Biochemist: We have a nanobody modelled against a rhodanese-like domain protein from Bacteroidota, a fold best known from sulfur-transferring enzymes. Residues are numbered sequentially along each chain, not by an antibody scheme.
Target sequence: MSILKKLFGVKVTDYNQLIKNGAIIIDVRTSGEYNSGHISGSTNVPLDKIKSKIKKIENLKKPVIFCCASGMRSGQATSIAKSRGVDAYNGGDWSGLKRKINN
Starting nanobody: EVQLQESGGGLVQAGGSLRLSCAASGRTSSIIAMGWFRQAPGKEREFVAEIRVAGGITYYADSVKGRFTISRDNAKNTVYLQMNSLKPEDTAVYYCAANVRSGGLEIYWGQGTQVTVSS

In silico complex, binder last:
Amino acid sequence: MSILKKLFGVKVTDYNQLIKNGAIIIDVRTSGEYNSGHISGSTNVPLDKIKSKIKKIENLKKPVIFCCASGMRSGQATSIAKSRGVDAYNGGDWSGLKRKINN
Amino acid sequence: EVQLQESGGGLVQAGGSLRLSCAASGRTSSIIAMGWFRQAPGKEREFVAEIRVAGGITYYADSVKGRFTISRDNAKNTVYLQMNSLKPEDTAVYYCAANVRSGGLEIYWGQGTQVTVSS
Repeated sequence: MSILKKLFGVKVTDYNQLIKNGAIIIDVRTSGEYNSGHISGSTNVPLDKIKSKIKKIENLKKPVIFCCASGMRSGQATSIAKSRGVDAYNGGDWSGLKRKINN
Repeated sequence: EVQLQESGGGLVQAGGSLRLSCAASGRTSSIIAMGWFRQAPGKEREFVAEIRVAGGITYYADSVKGRFTISRDNAKNTVYLQMNSLKPEDTAVYYCAANVRSGGLEIYWGQGTQVTVSS
């Protein structure tokens, strides 16, 4: 986190640190979108299936980074997961997240 | 920081059409995408459609593809949802949402507008 952002009260999620801490990446796009390109090692759980999988996700006891095409679907998934006590983060669009993780 | 105001909801017969509008105000330059979610009674809020600010790329839930169209008027910071061939299953409160970049990613929500489709 940059010192300037800390001084101005702006929080920046450090996805690399989350990965170091054991975070998993869940892509909430449709299976067709995921099959056309995704972050290697990510798991596809389309948004409409998140609720049925939430207990399994919760039981992983790991931070979870959600991603999608733009961050909208992953934002909703993050909210659902947080309401169930998951340490969840909105990773935004999957290609942008991929770039941040690969450095 | 970002305020969203929906309009255009109402009662419509099955097979009919309705157009929702969502006007964004506040720090709208930080918006990277806008879209619509809906929540039917007793159900979780579900994704309907989104449009990215850059490039105008759109995405739709399978249940609305071919019937709903999302569009954006950049000059007015307004997003629209044209809903055609409406079904009783489309009955819900429709929420406008904006994805905002401000150090991280945040989702801002409107107050919602009721859409009721009678058979």
How does the starting design sit?

Structural biologist: It covers a loop and the start of the helix after it. The target's loop offers Ala69, Ser70 and Gly71, largely through exposed backbone; the helix adds greasy Met72 and positive Arg73, then Gly75 and Gln76. Target Asn90 lies at one side, with Asp93 nearby.

On the binder, CDR2 brings Glu50, hydrogen-bonded to Ser70, and Arg52, hydrogen-bonded to the backbone of Ala69. Tyr59 rests against Ala69. In CDR3, Asn99 hydrogen-bonds to the backbone of Ser70 and touches Gly71 and Met72, Ile107 covers Met72, and Leu105 meets Asn90. Binder Arg101 sits uncomfortably near target Lys100, both being positive. Framework residues Phe37, Glu44 and Phe47 reach Met72 and Gln76, Lys51, and Arg73 respectively. All of this, structures and verdicts on binding alike, is computational estimate, not measurement.

Biochemist: First step, in CDR1. Can I order alanine 33 to leucine without worrying about losing binding?

Structural biologist: No, binding likely drops, by a plain margin in the predictions. Ala33 makes only light contact with target Ser70 and Met72. With leucine, the model settles on no trustworthy placement, so there are no new contacts to read. My inference is that the bulkier side chain is hard to fit there. The starting design remains the parent.

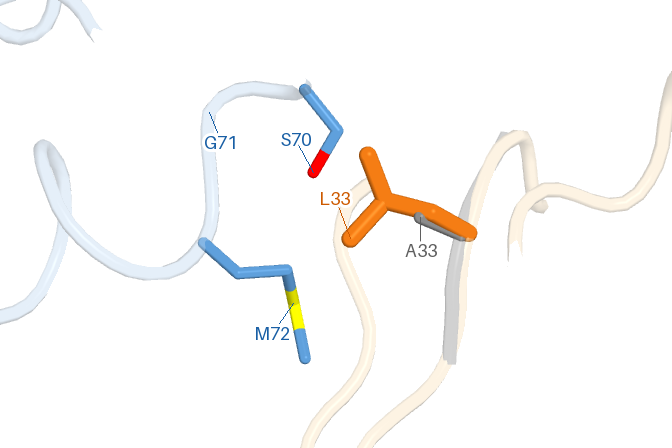
Close-up of alanine 33 to leucine, laid onto the earlier design's pose, near target Ser70, Gly71 and Met72; old side chain gray, new one orange, target residues blue. Throughout, dashed lines are the polar contacts of just the one model drawn; a bond that most other predictions lack is treated as absent in the text.

Biochemist: Next, CDR2. I'm worried threonine 58 to serine might wreck binding. Should I be?

Structural biologist: No, it is predicted to enhance it, plainly. Residue 58 has no lasting target contact before or after, so the differences lie elsewhere. Binder Glu50 now forms a salt bridge with target Arg73, Arg52 also reaches Asp93, and the clash of charge between binder Arg101 and target Lys100 is gone. Those shifts may account for the gain, but how so small a trim at 58 would cause them is unclear. Serine 58 is carried forward in the new parent.

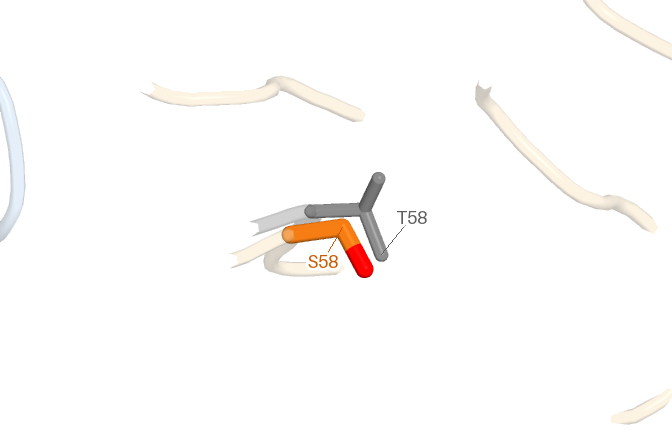
Close-up of threonine 58 to serine, with no target residue close enough to be drawn.

Biochemist: On to CDR3. Is it true, as my colleague thinks, that leucine 105 to glycine binds the target more poorly than the parent? I'd value your opinion.

Structural biologist: No, predicted binding is comparable. Leu105 lies against target Asn90. Glycine has no side chain to do that, but its backbone hydrogen-bonds to Asn90 instead. That may make up for the lost contact. The parent stays as it was, with leucine at 105.

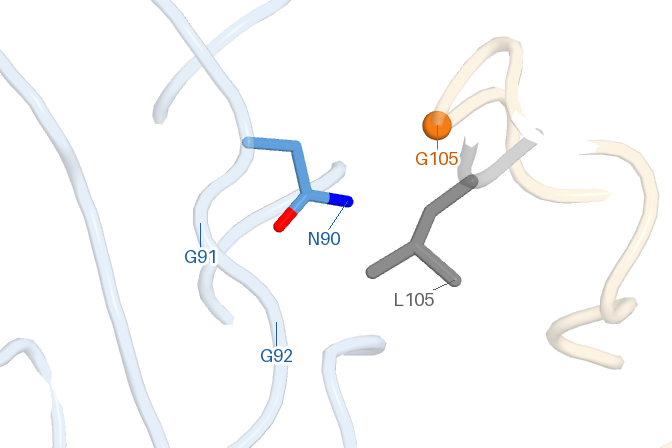
Close-up of leucine 105 to glycine, near target Asn90, Gly91 and Gly92.

Biochemist: Same position, then. Could you give me your verdict on leucine 105 to isoleucine: a help, a hindrance, or neither?

Structural biologist: A hindrance, plainly, in the predictions. Isoleucine leaves Asn90 and touches target Gly92. Elsewhere, the backbone of binder Arg45 picks up a hydrogen bond to Gln76 and Tyr59 reaches Glu33, but Arg52 loses its contact and salt bridge with Asp93. Isoleucine is as greasy as leucine and equally large, so neither property explains the drop; losing the charge pair at Asp93 may contribute. Leucine 105 stays.

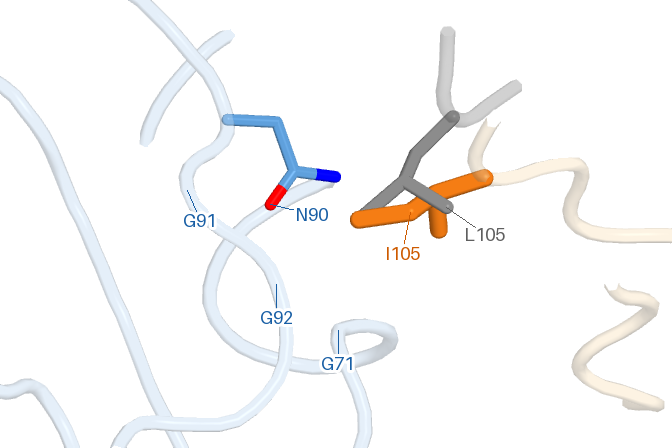
Close-up of leucine 105 to isoleucine, near target Gly71, Asn90, Gly91 and Gly92.

Biochemist: Can I order leucine 105 to valine without worrying about losing binding?

Structural biologist: No, binding likely drops, and by a large margin. Leucine's contact with Asn90 has no readable replacement, because the model finds no reliable placement for the valine version. Valine is smaller than leucine, yet glycine is smaller still and holds level, so lost bulk alone can't be the reason. The contacts leave this one unexplained, and the parent is unchanged.

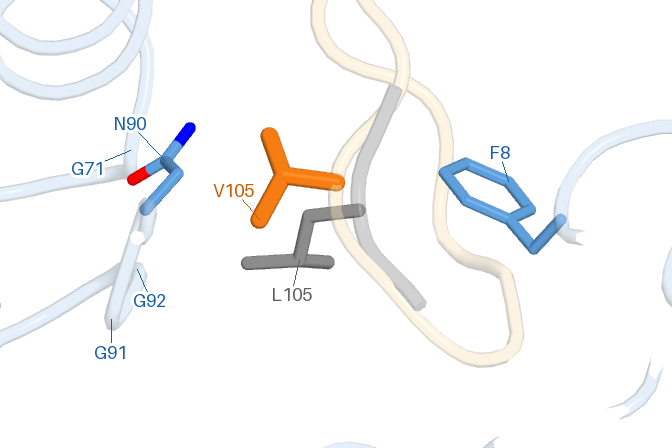
Close-up of leucine 105 to valine, near target Phe8, Gly71, Asn90, Gly91 and Gly92.

Biochemist: Now the CDR3 residue over the target's loop. I'm worried asparagine 99 to glycine might wreck binding. Should I be?

Structural biologist: Yes, binding is predicted to worsen, and greatly. Asn99 hydrogen-bonds to the backbone of target Ser70 and lies against Gly71 and Met72. Glycine has no side chain to do either job, and the model yields no dependable pose for it. The likely reason is that this central spot needs a side chain to fill it. Asparagine 99 stays in the parent.

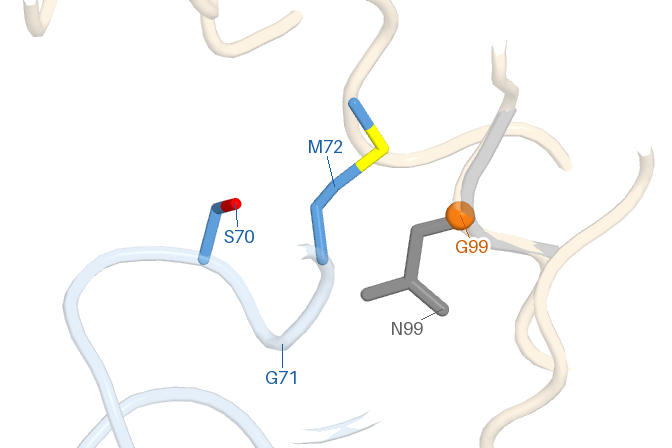
Close-up of asparagine 99 to glycine, laid onto the earlier design's pose, near target Ser70, Gly71 and Met72.

Biochemist: Back to CDR2. My colleague thinks arginine 52 to lysine binds more poorly than the parent. Is that true, in your opinion?

Structural biologist: No, it is predicted to bind more strongly, by a plain margin. In the parent, Arg52 hydrogen-bonds to the backbone of Ala69, touches Ser70, and pairs with negative Asp93. Lysine gives up the hydrogen bond but, being positive too, keeps the salt bridge and the Ser70 contact. Elsewhere, the backbones of binder Gly103 and target Thr13 join in a new hydrogen bond. The kept charge fits with binding being retained; why it improves is less clear. Lysine 52 goes into the new parent.

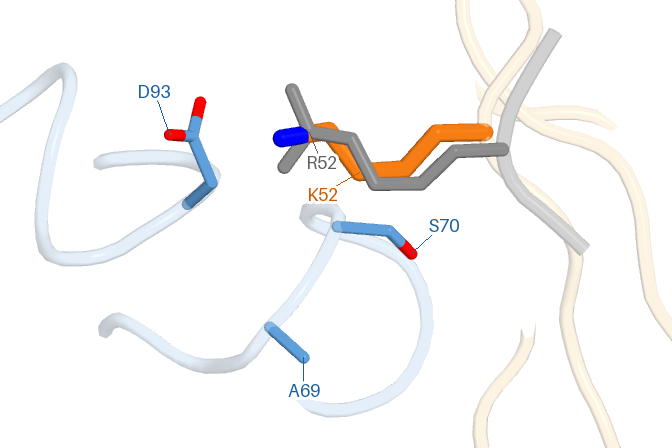
Close-up of arginine 52 to lysine, near target Ala69, Ser70 and Asp93.

Biochemist: Position 99 again, on this new parent. What's your verdict on asparagine 99 to leucine: a help, a hindrance, or neither?

Structural biologist: A help, plainly, by the predictions. Leucine can't make asparagine's hydrogen bond to Ser70, but it still lies against Ser70, Gly71 and Met72. Lys52 gains a hydrogen bond to the backbone of Ala69, while the link between Gly103 and Thr13 disappears. A greasy side chain beside greasy Met72 is a sensible match, and probably part of the gain. Leucine 99 is carried forward.

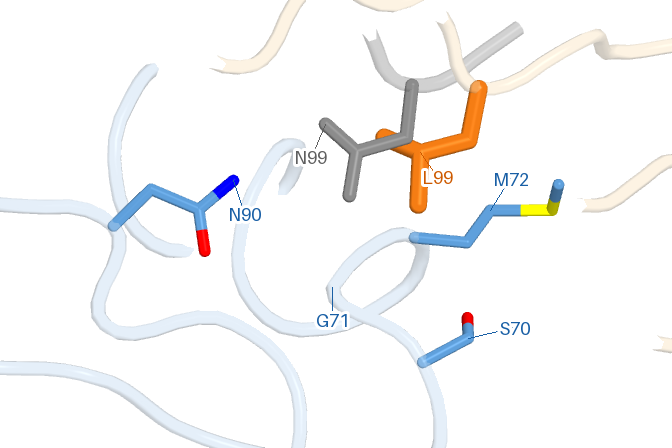
Close-up of asparagine 99 to leucine, near target Ser70, Gly71, Met72 and Asn90.

Biochemist: Can I order tyrosine 59 to phenylalanine, in CDR2, without worrying about losing binding?

Structural biologist: Yes, binding should hold steady, as far as the model can tell. Both side chains rest against target Ala69. The only thing removed is tyrosine's hydroxyl, which has no listed hydrogen bond to the target, so its loss plausibly costs little. The parent keeps tyrosine.

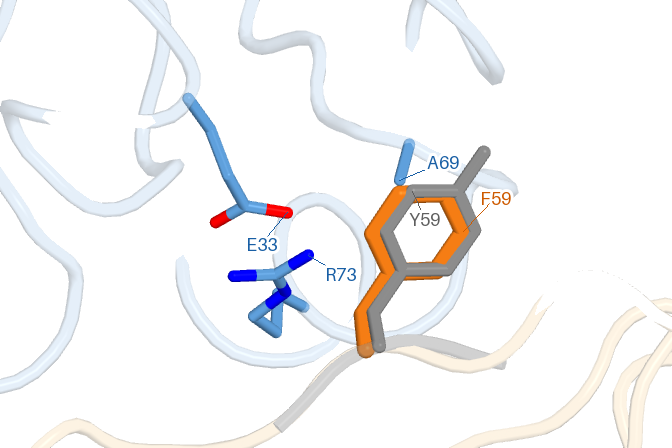
Close-up of tyrosine 59 to phenylalanine, near target Glu33, Ala69 and Arg73.

Biochemist: This step has four changes together: isoleucine 32 to valine, tyrosine 59 to arginine, glycine 103 to glutamate and leucine 105 to tyrosine. I'm worried the set might wreck binding. Should I be?

Structural biologist: Yes, binding is predicted to worsen, by a large margin, despite several new contacts. Arg59 pairs with target Glu33 while still touching Ala69, Glu103 reaches Lys11 and hydrogen-bonds through its backbone to Thr13, and Tyr105 spreads over Asn90, Gly91 and Gly92. Ala33 now meets Met72, while Val32 loses Ile32's faint touch on Ser70.

Against that, Arg59 comes close to target Arg73, positive against positive. Glu50 loses its salt bridge with that same Arg73, and Leu99 loses Ser70. Those losses may matter, but the set can't say which change is to blame. None is kept.

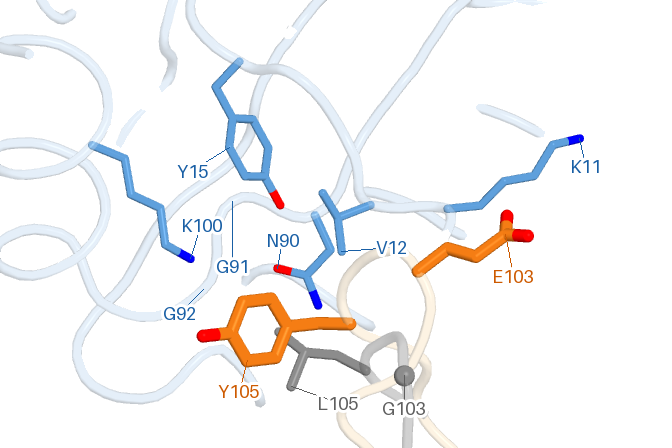
Close-up of leucine 105 to tyrosine and glycine 103 to glutamate, near target Lys11, Val12, Tyr15, Asn90, Gly91, Gly92 and Lys100.

Biochemist: Glycine 103 to phenylalanine alone, then, in CDR3. My colleague thinks it binds more poorly than the parent. Do you agree?

Structural biologist: No, predicted binding is comparable. Gly103 only grazes target Val10 and Lys11; phenylalanine lies more firmly against Val10. Greasy meets greasy, but this contact at the edge seems to add little. The parent keeps glycine.

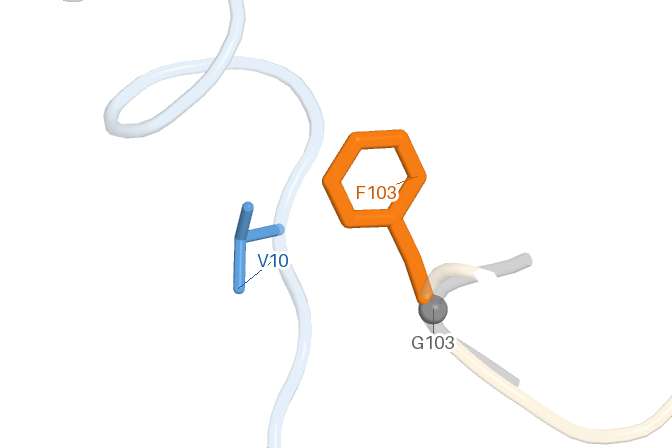
Close-up of glycine 103 to phenylalanine, near target Val10.

Biochemist: Your verdict on tyrosine 59 to serine: a help, a hindrance, or neither?

Structural biologist: Neither, really, according to the model. Small, polar serine replaces tyrosine's contact with Ala69 by faint touches on Glu33, Ala69 and Arg73, and Lys52 loses its hydrogen bond to the backbone of Ala69. I'd expect some cost, yet none is predicted, and the contacts don't show why. Tyrosine 59 stays in the parent.

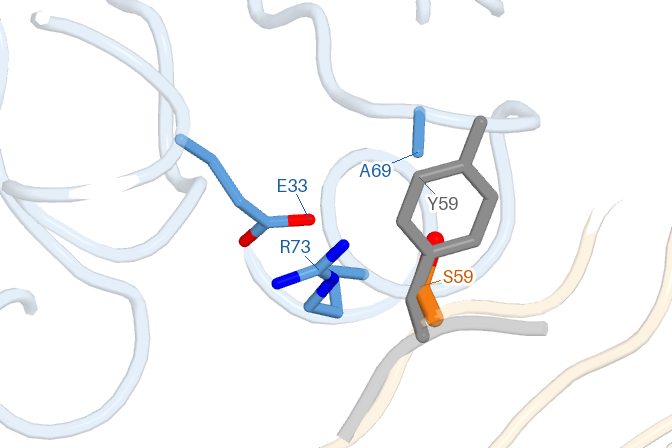
Close-up of tyrosine 59 to serine, near target Glu33, Ala69 and Arg73.

Biochemist: Another set of four: tyrosine 59 to glutamine, alanine 98 to tryptophan, leucine 99 to threonine and isoleucine 107 to glutamine. Can I order it without worrying about losing binding?

Structural biologist: No, binding likely drops, by a plain margin. Thr99 keeps Met72 but gives up Ser70 and Gly71. Gln107 trades Ile107's contact with Met72 and Gly75 for a hydrogen bond to Met72's backbone. Gln59 makes only faint contacts, and Trp98, for all its size, touches Met72 as lightly as alanine did. Ile32 gains Ser70, but Glu50 loses Met72. Less greasy cover around Met72 is a plausible cause, though the changes can't be separated. The parent is unchanged.

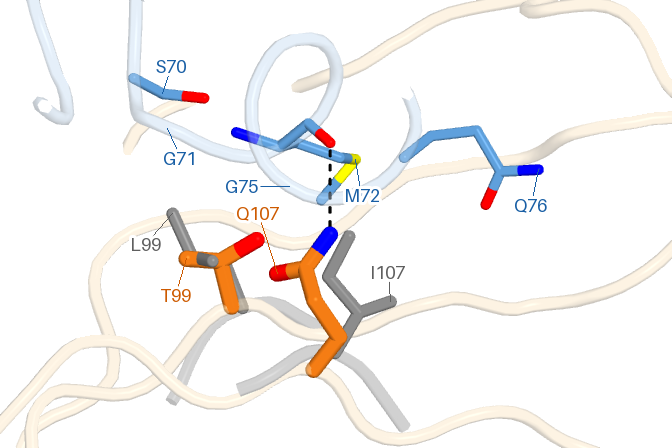
Close-up of isoleucine 107 to glutamine and leucine 99 to threonine, near target Ser70, Gly71, Met72, Gly75 and Gln76.

Biochemist: I'm worried leucine 99 to aspartate might wreck binding. Should I be?

Structural biologist: Yes, binding is predicted to worsen, and greatly. Leucine's contacts with Ser70, Gly71 and Met72 have no reliable successor, as the model can't place this variant with any assurance. A negative charge is probably poorly suited to a spot beside greasy Met72. Leucine 99 stays.

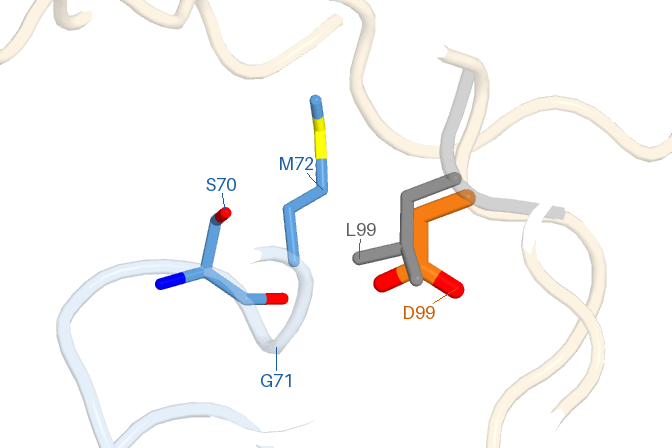
Close-up of leucine 99 to aspartate, near target Ser70, Gly71 and Met72.

Biochemist: Four together again: tyrosine 59 to arginine, alanine 97 to isoleucine, alanine 98 to threonine and glycine 103 to tyrosine. Does this set bind more poorly than the parent, as my colleague thinks?

Structural biologist: Yes, your colleague is right as far as the predictions go, and the drop is large. Arg59 again pairs with Glu33 and touches Ala69. Ile97 meets Met72 as Ala97 did, Thr98 still just grazes it, and Tyr103 has only a light touch on Lys11.

Meanwhile Glu50 loses its salt bridge with Arg73, Leu99 loses Ser70, and Ile107 loses Met72. Losing contacts at the center may well outweigh one new charge pair at the side, but no single change can be blamed. The parent stands.

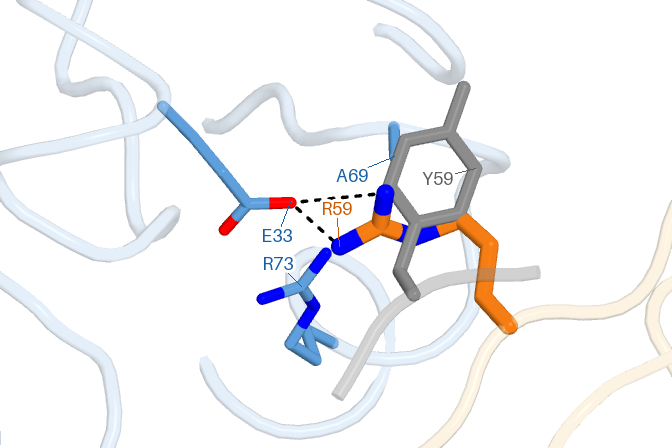
Close-up of tyrosine 59 to arginine, near target Glu33, Ala69 and Arg73.

Biochemist: And lysine 52 to valine, alanine 54 to isoleucine, leucine 99 to isoleucine and isoleucine 107 to arginine, all at once: a help, a hindrance, or neither?

Structural biologist: A hindrance, and a large one, by prediction. In the parent, Lys52 hydrogen-bonds to the backbone of Ala69 and touches Ser70, Leu99 covers Ser70, Gly71 and Met72, and Ile107 covers Met72 and Gly75. Ala54 has no lasting contact. The model gives no trustworthy pose for the variant, so its own contacts can't be read. The set removes a positive charge at 52 and puts one at 107 beside Met72; either could hurt, but they can't be told apart here. Nothing is carried forward.

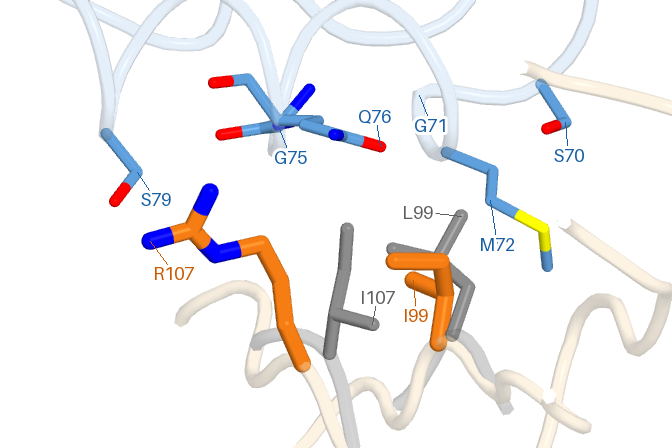
Close-up of leucine 99 to isoleucine and isoleucine 107 to arginine, laid onto the earlier design's pose, near target Ser70, Gly71, Met72, Gly75, Gln76 and Ser79.

Biochemist: Can I order glycine 103 to leucine without worrying about losing binding?

Structural biologist: Yes, binding should hold steady. Leucine lies against target Lys5 and Val10, where glycine only grazes Val10 and Lys11. As with phenylalanine, extra greasy contact at this edge brings no predicted gain. Glycine 103 stays in the parent.

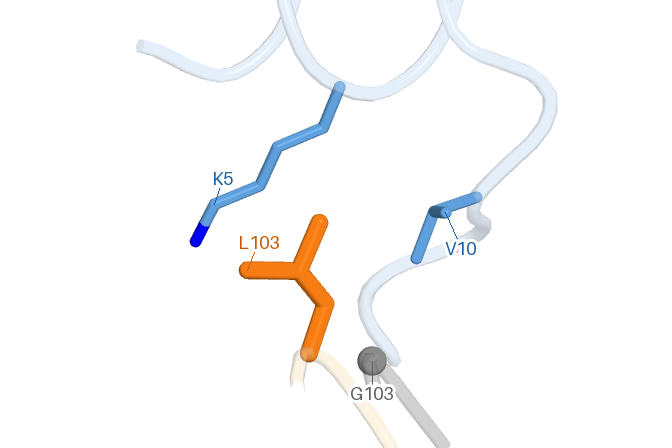
Close-up of glycine 103 to leucine, near target Lys5 and Val10.

Biochemist: One more set: alanine 54 to glutamate and glycine 55 to arginine in CDR2, with alanine 97 to threonine and glutamate 106 to glutamine in CDR3. I'm worried it might wreck binding. Should I be?

Structural biologist: No, it is predicted to enhance it, plainly. Yet the contacts hardly explain why. Residues 54, 55 and 106 have no lasting target contact before or after, and Thr97 rests against Met72 just as Ala97 did. The credit can't be divided among the four, and all of them are carried forward.

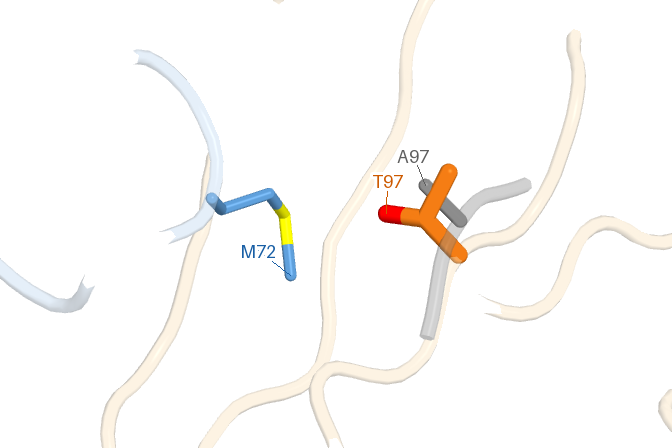
Close-up of alanine 97 to threonine, near target Met72.

Biochemist: So where does the design end up?

Structural biologist: That last parent is the best overall, and it is predicted to bind far better than the starting design. It carries serine 58, lysine 52, leucine 99, glutamate 54, arginine 55, threonine 97 and glutamine 106.
Final nanobody: EVQLQESGGGLVQAGGSLRLSCAASGRTSSIIAMGWFRQAPGKEREFVAEIKVERGISYYADSVKGRFTISRDNAKNTVYLQMNSLKPEDTAVYYCTALVRSGGLQIYWGQGTQVTVSS

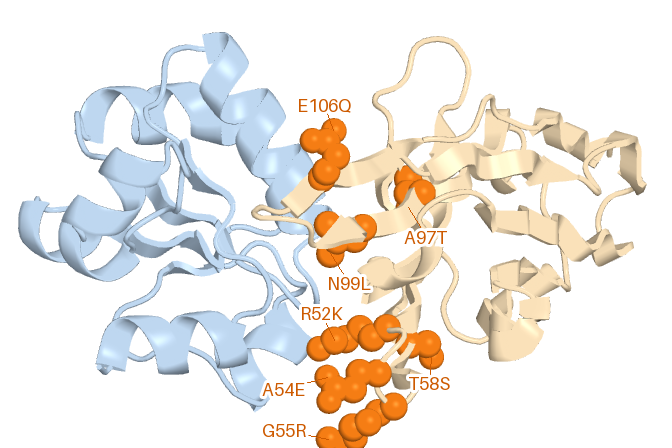
The whole final complex, target pale blue and binder pale orange, with the side chains that differ from the start as orange spheres.

Biochemist: What does this target want from a binder, then?

Structural biologist: The predictions favor a greasy center over Met72. Position 99 matters most clearly: leucine does better than asparagine, while glycine and aspartate each fail badly on their own. Ile107 supports it over Met72 and Gly75; replacing it with glutamine or arginine appears only in sets that lose, so the case for keeping it is suggestive.

Around that center, they favor polar and charged partners. Position 52 suits a positive side chain that can reach the backbone of Ala69, with lysine ahead of arginine. Glu50 can hydrogen-bond to Ser70 and pair with Arg73, and Glu44 pairs with Lys51 in the final model; neither was varied, so their worth is inferred from contacts alone.

Other positions are more forgiving, or harder to read. At 59, phenylalanine and serine match tyrosine, but arginine appears only in sets that lose heavily. At 103, phenylalanine and leucine bring nothing over glycine. At 105, leucine or glycine serves, while isoleucine and valine are best avoided. Keep residue 33 small, since leucine there is predicted to hurt. And keep an open mind about residues that never touch the target: serine 58 comes with a predicted gain that its own contacts don't explain.